# Designing a minibinder for a bacterial acetyltransferase

An arginine at the very end of the target, a bacterial acetyltransferase, places a positive charge beside a mostly helical binding site. The binder is a 75-residue miniprotein. All structures and outcomes described here are predictions from a structural model, unverified by experiment.

Target sequence: MEGEVNLKNILKNLNPSLNEGRYVYCTVDNIDEIPFSKILFLFKETESITVVLRKEDAEAMNLGFSYVASWITLEVHSSLSAVGLTAKFSQALSDAGISCNVVAAYFHDHIFVDEKDEVKAIGVLNGLKR

Starting binder: GMYYEVDGVTVYVEDYEDADGNPMAAFMAKDPNGKIVAADKVPRDEARAVAREVIRLYFEEHGRTPDFDGFEPRQ

Modelled complex:
């Protein structure tokens, strides 16, 4: 089956990379409150604007947060139309008791996990190469 | 969690249970510069042996023999 072959090749080359630093989820009503260079990503929601940025930058701006994340990049270049990849790594993390937040960007999928789960997440994700 | 360290190579280990309740360990090994050189999940009772083997293979690739004297987990 072509999808399973492609998925196995993607998983074999997944290459999870742990980015330096800690990241937090904040909200702002006016995006001009945050310099663009400090924004890792944002999402415009009905209630407000979700902004993810470095923990120390959020603290310097007196922005509130309760979730402190580690940022993992899946270095493999997968198609945005690839089938099954997100389901596979999300299930593996869930089976290990890890809640993850996935961002599918243009070049890579990115995963944010609670900082306490950083080691566990990296080990579990690398275990998918088989 | 705990870790093993030999000559600047560190293997971090985190215990967990899989979906079926089996005791597991996840590990992440870093070289002296902080670069991840190995990571995986293994049965929990294999974690020490795997950490040792990961370290041994790292130093073998660098033409060196690691000093495993006092190879015990740290917190």
């Amino acid at each position: 089956m072509e999808g399973e072959v492609n998925l196995k090749n993607i998983l074999k080359n997944l290459n999870p990379s742990l980015n330096e630093g800690r990241y937090v989820y904040c909200t702002v009503d006016n995006i001009d409150e945050i310099p663009f260079s400090k924004i890792l990503f944002l999402f415009k929601e009905t209630e407000s604007i979700t902004v993810v940025l470095r923990k120390e930058d959020a603290e310097a701006m007196n922005l509130g947060f309760s979730y402190v994340a580690s940022w993992i990049t899946l270095e493999v270049h997968s198609s945005l139309s690839a089938v099954g990849l997100t389901a596979k790594f999300s299930q593996a993390l869930s089976d290990a008791g890890i809640s993850c937040n996935v961002v599918a960007a243009y070049f890579h999928d990115h995963i944010f996990v609670d900082e306490k789960d950083e080691v566990k997440a990296i080990g579990v994700l690398n275990g998918l190469k088989r | 969690g705990m870790y093993y360290e030999v000559d600047g190579v560190t293997v971090y280990v985190e215990d967990y249970e899989d979906a079926d309740g089996n005791p597991m360990a996840a590990f992440m090994a870093k070289d002296p510069n902080g670069k991840i050189v190995a990571a995986d999940k293994v049965p929990r009772d294999e974690a020490r042996a795997v950490a040792r083997e990961v370290i041994r293979l790292y130093f073998e690739e660098h033409g060196r023999t690691p000093d495993f004297d006092g190879f015990e987990p740290r917190q």

Initially, binder Tyr12, Glu14, Tyr16, Ala26 and Met28 lie against the target helix carrying Val119 and Lys120, while binder Asp40 forms a salt bridge with target Arg130. Each variant is made from, and compared with, the best design so far, called the reference.

## 1. Lys41Gly

Problem: Is Lys41Gly predicted to improve on the starting binder?

Solution: Yes, and it becomes the reference. On binder strand 4, lysine rested against target Gly127. Glycine instead hydrogen-bonds through its backbone to target Arg130 and the backbone of Gly123. Removing the side chain probably lets the strand approach more closely, although binder Ala19 and Ala39 lose contacts.

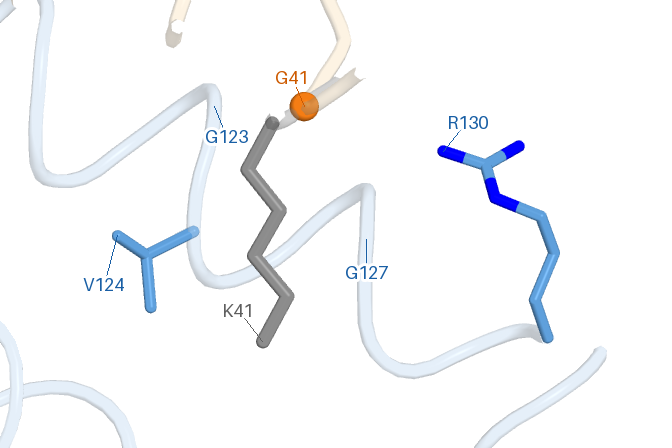
Lys41Gly near Gly123 and Arg130, with the old side chain gray, the new residue orange and target residues blue. Dashes in these pictures mark polar contacts in a single prediction; a bond that most other predictions lack is treated as absent in the text.

## 2. Tyr12Phe/Glu17Arg/Ala26Val/Asp40Thr

Problem: Is Tyr12Phe/Glu17Arg/Ala26Val/Asp40Thr expected to keep, gain or lose binding?

Solution: It is expected to lose a great deal, and no reliable bound structure emerges. Threonine cannot replace binder Asp40's charge opposite target Arg130, and valine may crowd the spot where binder Ala26 meets target Lys120 and Gly123. No mutation can be singled out.

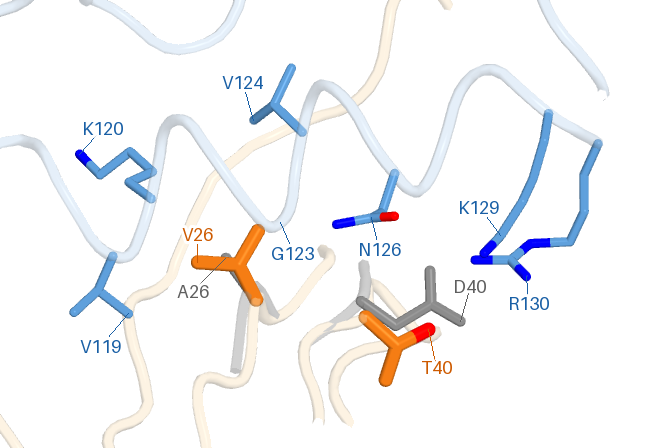
Ala26Val and Asp40Thr overlaid on the reference pose, near target Lys120, Gly123 and Arg130.

## 3. Glu14Asp/Ala19Asn/Ala26Gly/Gly41Asn

Problem: Would Glu14Asp/Ala19Asn/Ala26Gly/Gly41Asn be a stronger or weaker candidate?

Solution: Weaker, by prediction. Binder Asp14 retains the old contacts and Asn19 meets target Asp95, but Gly26 loses alanine's fit against target Lys120 and Gly123. Binder Asn41 hydrogen-bonds to target Arg130 yet lacks the backbone bond to Gly123. These losses plausibly outweigh the gains.

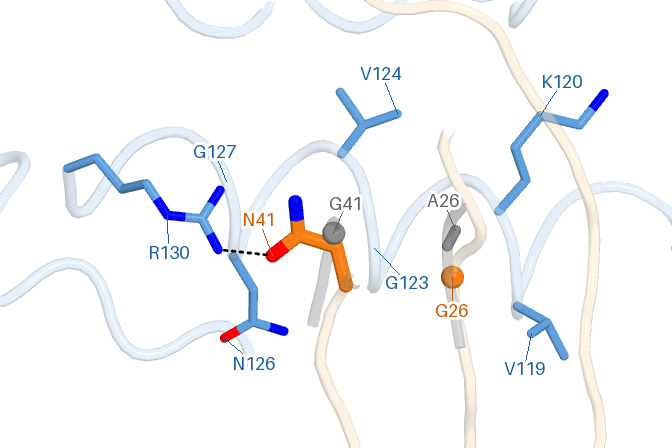
Gly41Asn and Ala26Gly beside target Lys120, Gly123 and Arg130.

## 4. Ala19Leu/Phe27Pro/Asp40Ser/Gly41Pro

Problem: How would binding shift with Ala19Leu/Phe27Pro/Asp40Ser/Gly41Pro?

Solution: It is predicted to weaken sharply, leaving the binder's placement uncertain. Serine removes the charge that paired with target Arg130. Proline lacks a backbone amide hydrogen and restricts the chain, so it may disrupt binder strands 3 and 4.

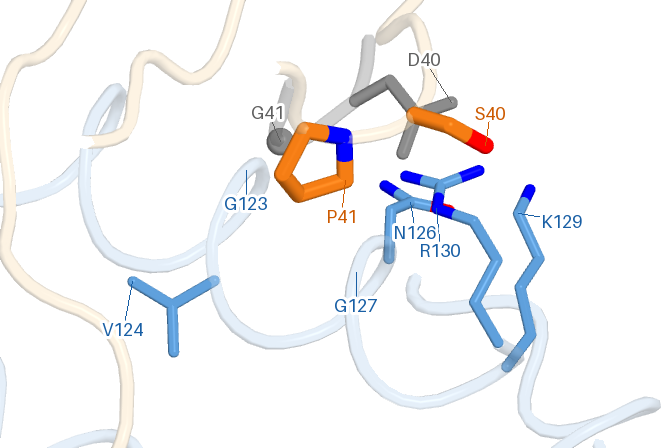
Asp40Ser and Gly41Pro overlaid on the reference pose, near target Gly123 and Arg130.

## 5. Glu14Asp/Met28Tyr

Problem: Glu14Asp/Met28Tyr: keep or toss?

Solution: Toss; computed binding worsens greatly, with no dependable docking. Binder Met28 fitted among target Leu18, Glu118, Val119 and Ile122, where a rigid ring may be harder to accommodate. Binder Asp14 kept its contacts in variant 3, which casts suspicion on the tyrosine without isolating it.

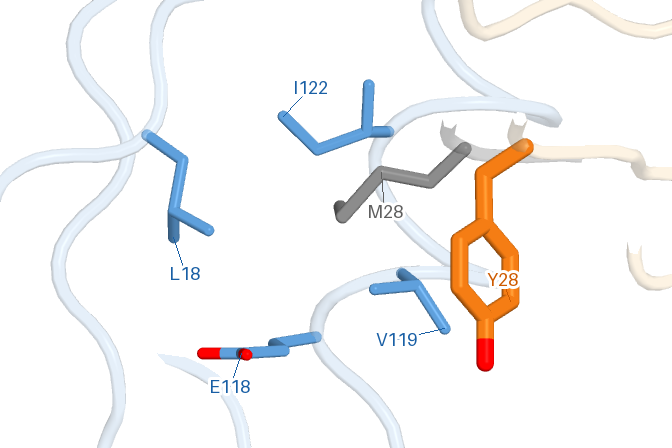
Met28Tyr beside target Leu18, Glu118, Val119 and Ile122.

## 6. Phe27Leu/Ile36Val

Problem: Is Phe27Leu/Ile36Val worth making?

Solution: Probably, yes. A gain is predicted, and both mutations carry forward. Their own contacts do not explain it: binder Leu27 has no steady target partner, and loop residue Val36 only grazes target Leu18, which isoleucine pressed against.

Elsewhere, binder Tyr16 gains a hydrogen bond to the backbone of target Gly123 as binder Gly41 loses its own, and binder Ala39 replaces Met28 against target Ile122. The smaller side chains may let the sheet settle differently.

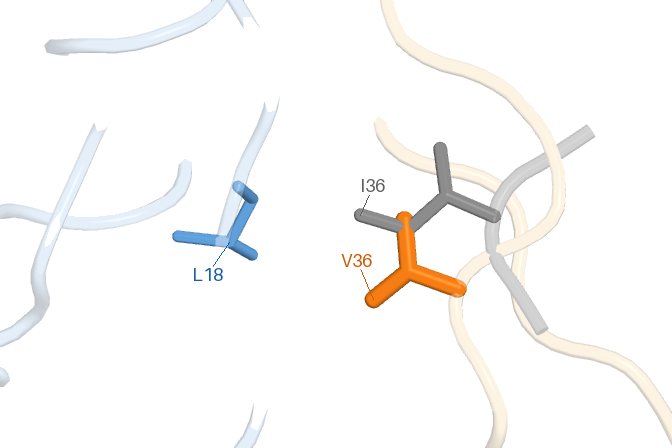
Ile36Val beside target Leu18.

## 7. Glu14Ser/Val54Ile/Phe59Leu/Asp69Ser

Problem: Is Glu14Ser/Val54Ile/Phe59Leu/Asp69Ser predicted to improve on the reference?

Solution: Yes, and it becomes the new reference. The binder shifts, and its Ser14 contacts target Lys120 as well as Val119, whereas glutamate in the previous reference met only Val119. In the binder helix, Ile54 now brushes target Leu7 and Leu11; binder positions 59 and 69 still make no lasting contact.

Binder Tyr16 trades target Gly123 for Ala96, while binder Met28 and Ala39 regain target Ile122 and Asn126, respectively. The new seating may explain the gain, but credit belongs to the whole set.

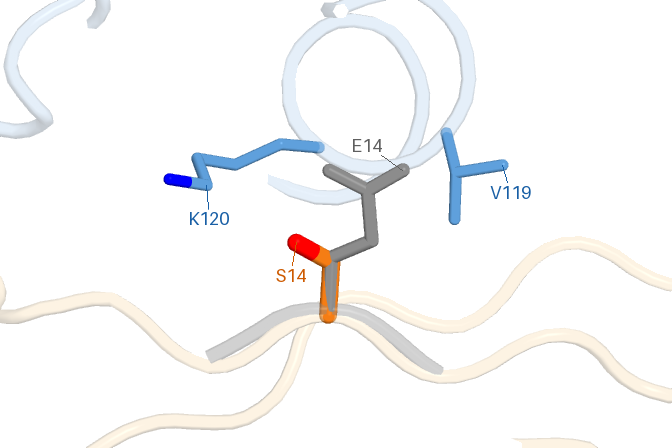
Glu14Ser near target Val119 and Lys120, with the old binder overlaid on the new pose.

## 8. Ala38Glu/Ala39Leu

Problem: Should Ala38Glu/Ala39Leu keep, gain or lose binding?

Solution: A large loss is predicted, with no trustworthy complex. On binder strand 4, Ala38 sat against target Leu11, and Ala39 against target Ile122 and Asn126. Glutamate brings charge to a nonpolar contact, and both replacements add bulk where room is probably scarce.

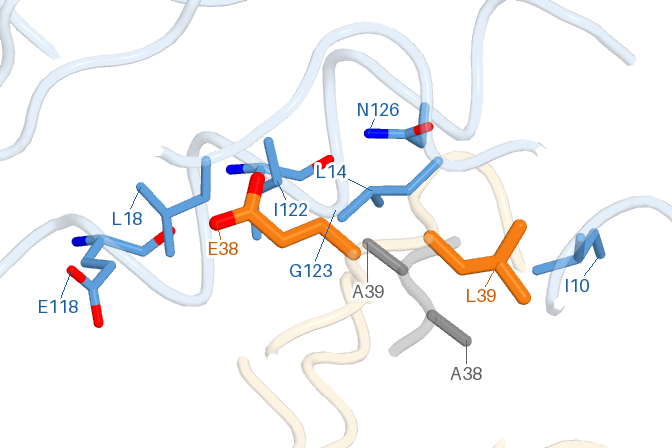
Ala38Glu and Ala39Leu overlaid on the reference pose, near target Leu14, Ile122 and Asn126.

## 9. Tyr12His/Ala19Gly/Glu53Asp/Arg56Ala

Problem: Would Tyr12His/Ala19Gly/Glu53Asp/Arg56Ala bind more strongly or more weakly?

Solution: More weakly, the model suggests. Binder His12 still meets target Val119, and Gly19 still skims target Asp95. In the binder helix, however, the shorter Asp53 loses target Leu7, Ala56 loses a faint contact with target Glu4, and Leu57 leaves target Leu7 and Lys8. A loosened helix is a plausible cause.

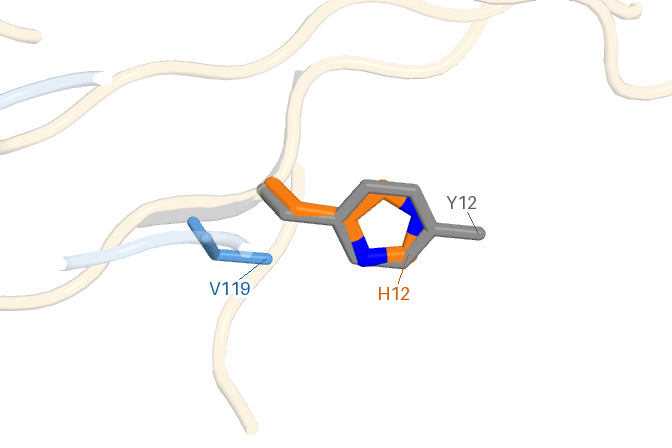
Tyr12His beside target Val119.

## 10. Glu17Asp

Problem: How would binding shift if the binder took on Glu17Asp?

Solution: No real shift is expected, and the reference stays. Either acid only brushes target Asp95 and Ala96, so shortening this peripheral side chain seems to matter little. Binder Val36 picks up target Leu14 without evident benefit.

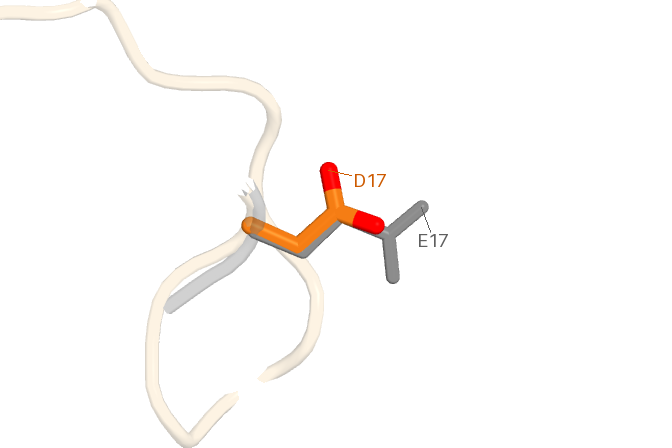
Glu17Asp, with no target residue close enough to be drawn.

## 11. Glu17Lys/Leu57Met

Problem: Glu17Lys/Leu57Met: keep or toss?

Solution: Toss; predicted binding worsens. Binder Leu57 nestled among target Glu4, Leu7, Lys8 and Leu11, but methionine holds none of them steadily. The binder moves, its Glu53 leaves target Leu7, and its Lys17 loses glutamate's light contacts. Branched leucine may fit this patch better, though the charge reversal could contribute.

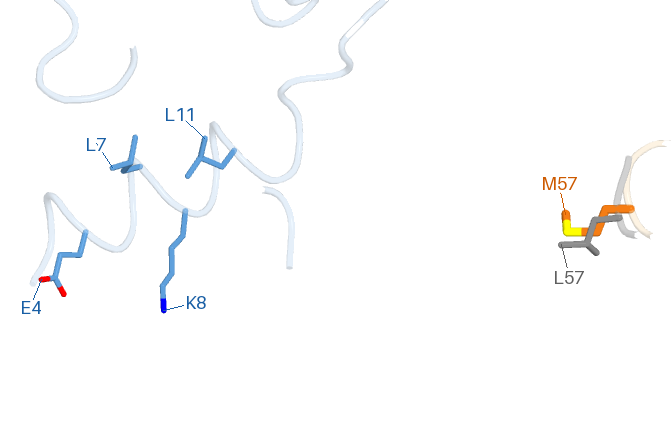
Leu57Met with target Glu4, Leu7, Lys8 and Leu11.

## 12. Ser14Thr/Tyr16Ser

Problem: Is Ser14Thr/Tyr16Ser worth it?

Solution: Probably not; binding is predicted to fall steeply, and the binder cannot be placed reliably. Its Tyr16 spanned target Ala96, Lys120 and Val124, a surface serine is presumably too small to cover. Threonine also adds a branch beside target Val119 and Lys120.

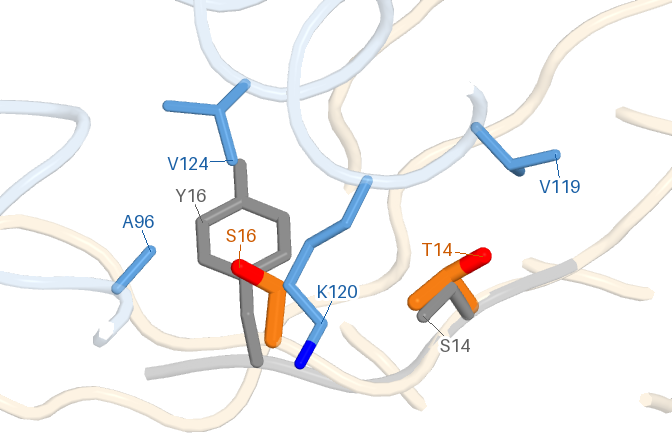
Ser14Thr and Tyr16Ser overlaid on the reference pose, near target Ala96, Val119, Lys120 and Val124.

## 13. Ala39Phe/Asp40Asn

Problem: Is Ala39Phe/Asp40Asn predicted to be an improvement?

Solution: No, a large step backward, without a credible bound arrangement. Phenylalanine probably overfills alanine's place against target Ile122 and Asn126, and neutral asparagine cannot form the salt bridge with target Arg130. Either or both could be responsible.

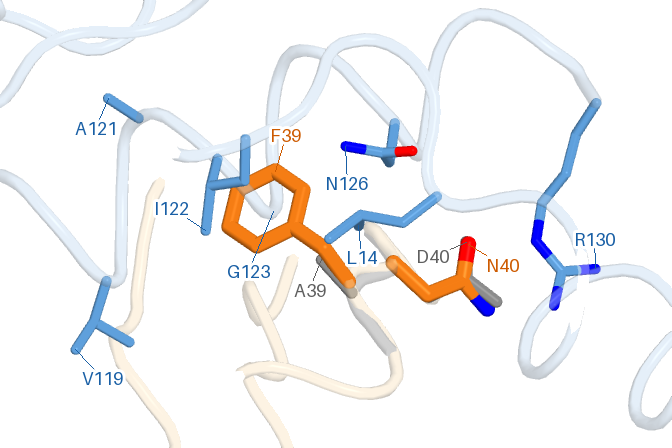
Ala39Phe and Asp40Asn overlaid on the reference pose, near target Ile122, Asn126 and Arg130.

## 14. Glu17Asp/Leu27Arg

Problem: Is Glu17Asp/Leu27Arg expected to keep, gain or lose binding?

Solution: A severe loss is expected, and the docking becomes uncertain. Glu17Asp alone was neutral, which implicates Leu27Arg. Binder Leu27 only grazed target Gly123, so lost contact explains little. A charge there may instead disturb the binder's own fold.

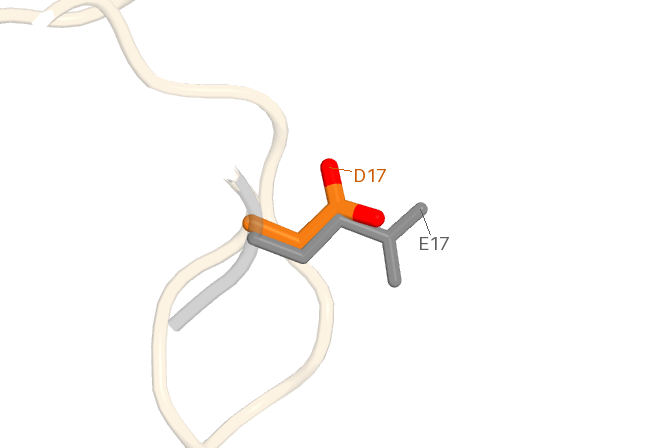
Glu17Asp in this variant, with no target residue near enough to show.

## 15. Ala38Leu

Problem: Would Ala38Leu make a stronger or weaker candidate?

Solution: Much weaker, as modelled, with no convincing complex. Leucine is nonpolar like the alanine that met target Leu11, so size is the likely obstacle. That reading also fits variant 8, which put a larger glutamate here.

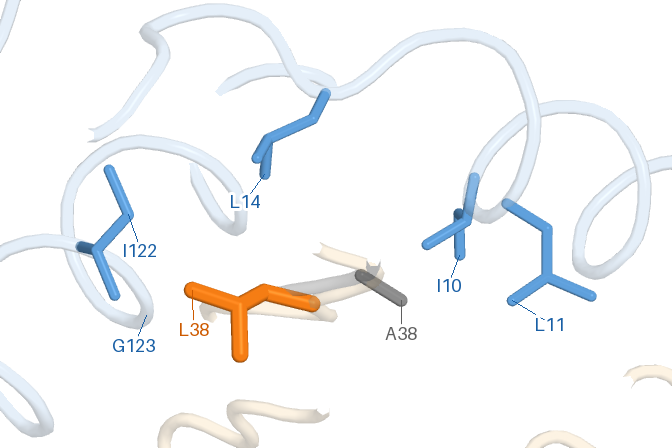
Ala38Leu overlaid on the reference pose, near target Ile10, Leu11, Leu14 and Ile122.

## 16. Ala26Thr/Met28Ser/Ile54Phe/Leu57Ser

Problem: How would binding respond to Ala26Thr/Met28Ser/Ile54Phe/Leu57Ser?

Solution: It is predicted to weaken greatly. In a shifted pose, binder Thr26 merely skims target Lys120 and Val124, Ser28 keeps target Val119 but loses Ile122, and the binder's Phe54 and Ser57 have no stable target contact. New hydrogen bonds to target Asp95 and Asn126 apparently cannot repay the lost nonpolar packing.

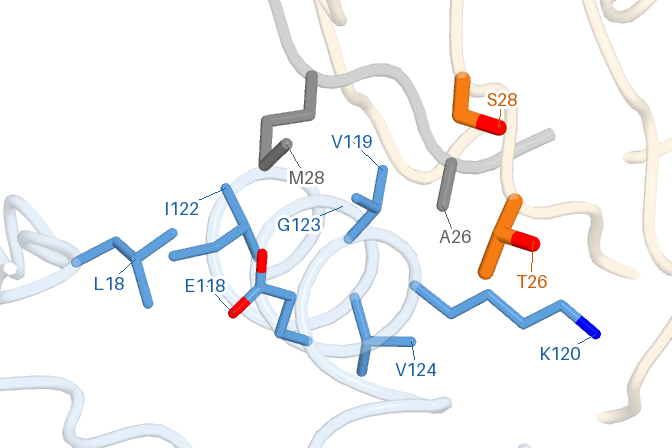
Ala26Thr and Met28Ser near target Val119, Lys120, Ile122 and Val124.

## 17. Ser14Tyr

Problem: Ser14Tyr: keep or toss?

Solution: Toss; computed binding is far worse. Tyrosine contacts target Val119 and Lys120 as serine did, but the binder moves. Its Tyr12, Ala39 and Glu53 lose target Val119, Asn126 and Leu7, respectively. The large ring probably displaces the sheet, at a cost that new links to target Lys129 and Arg130 do not offset.

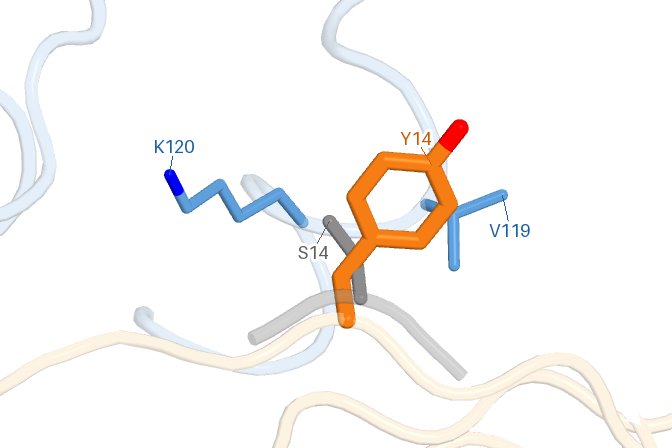
Ser14Tyr beside target Val119 and Lys120.

## 18. Val37Ile/Leu57Met

Problem: Is Val37Ile/Leu57Met worth adopting?

Solution: Probably not; binding is predicted to fall. Binder Ile37 loses valine's light touch on target Ile10 and Leu11. As in variant 11, the pose shifts and binder Met57 and Glu53 disengage from the target helix carrying Leu7. The repetition points to methionine, although it is never tested alone.

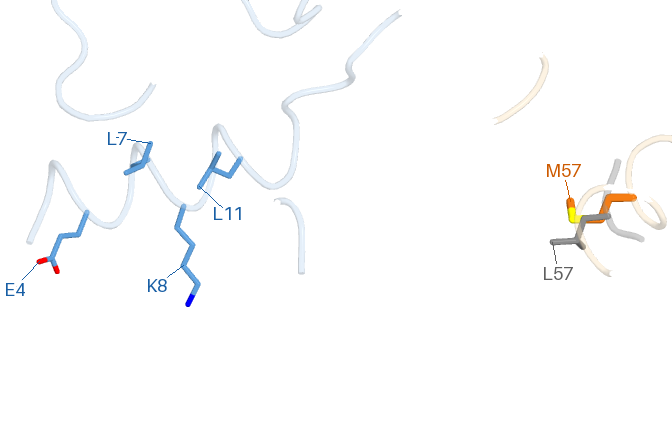
Leu57Met with target Glu4, Leu7, Lys8 and Leu11.

## The best design

Variant 7 is the best overall and is predicted to be far better than the start. It carries Glu14Ser/Phe27Leu/Ile36Val/Lys41Gly/Val54Ile/Phe59Leu/Asp69Ser.

Final binder: GMYYEVDGVTVYVSDYEDADGNPMAALMAKDPNGKVVAADGVPRDEARAVAREIIRLYLEEHGRTPDFSGFEPRQ

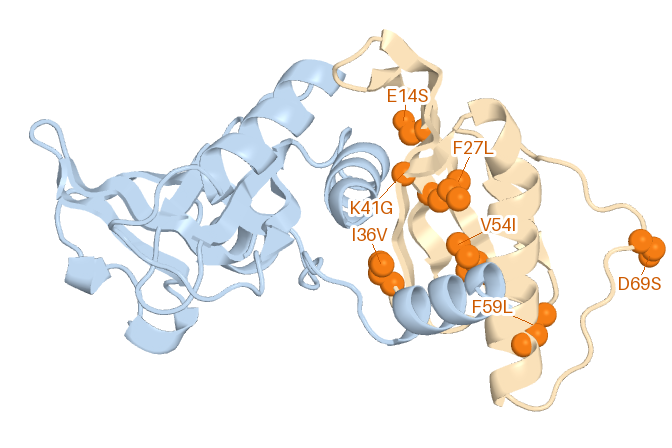
The final complex, with the target pale blue, the binder pale orange and side chains that differ from the start as orange spheres.

## What this target wants

The predictions favor a binder sheet that lies close against the target helix running from Glu118 to Gly127. That calls for small binder residues: Ser14, Ala26, Ala38, Ala39 and Gly41, whose backbone bonds to target Gly123 in the final design. Single mutations support this at positions 14, 38 and 41; the evidence at 26 and 39 comes from combinations.

Larger binder side chains surround this close fit. The favored design has aromatic Tyr12 on target Val119, Tyr16 across target Ala96, Lys120 and Val124, and flexible Met28 against target Val119 and Ile122. The binder's acidic Asp40 pairs with target Arg130, while its long Glu53 and branched, nonpolar Leu57 engage the target helix around Leu7. These positions change only in combinations, so their individual weights are uncertain.

The predictions argue against bulk at the close-fitting binder positions and, more tentatively, against prolines in the strands, a charge at 27, removing the charge at 40, and replacing Tyr16, Met28 or Leu57. Extra polar contacts do not appear to compensate when the binder loses its snug fit against both target helices.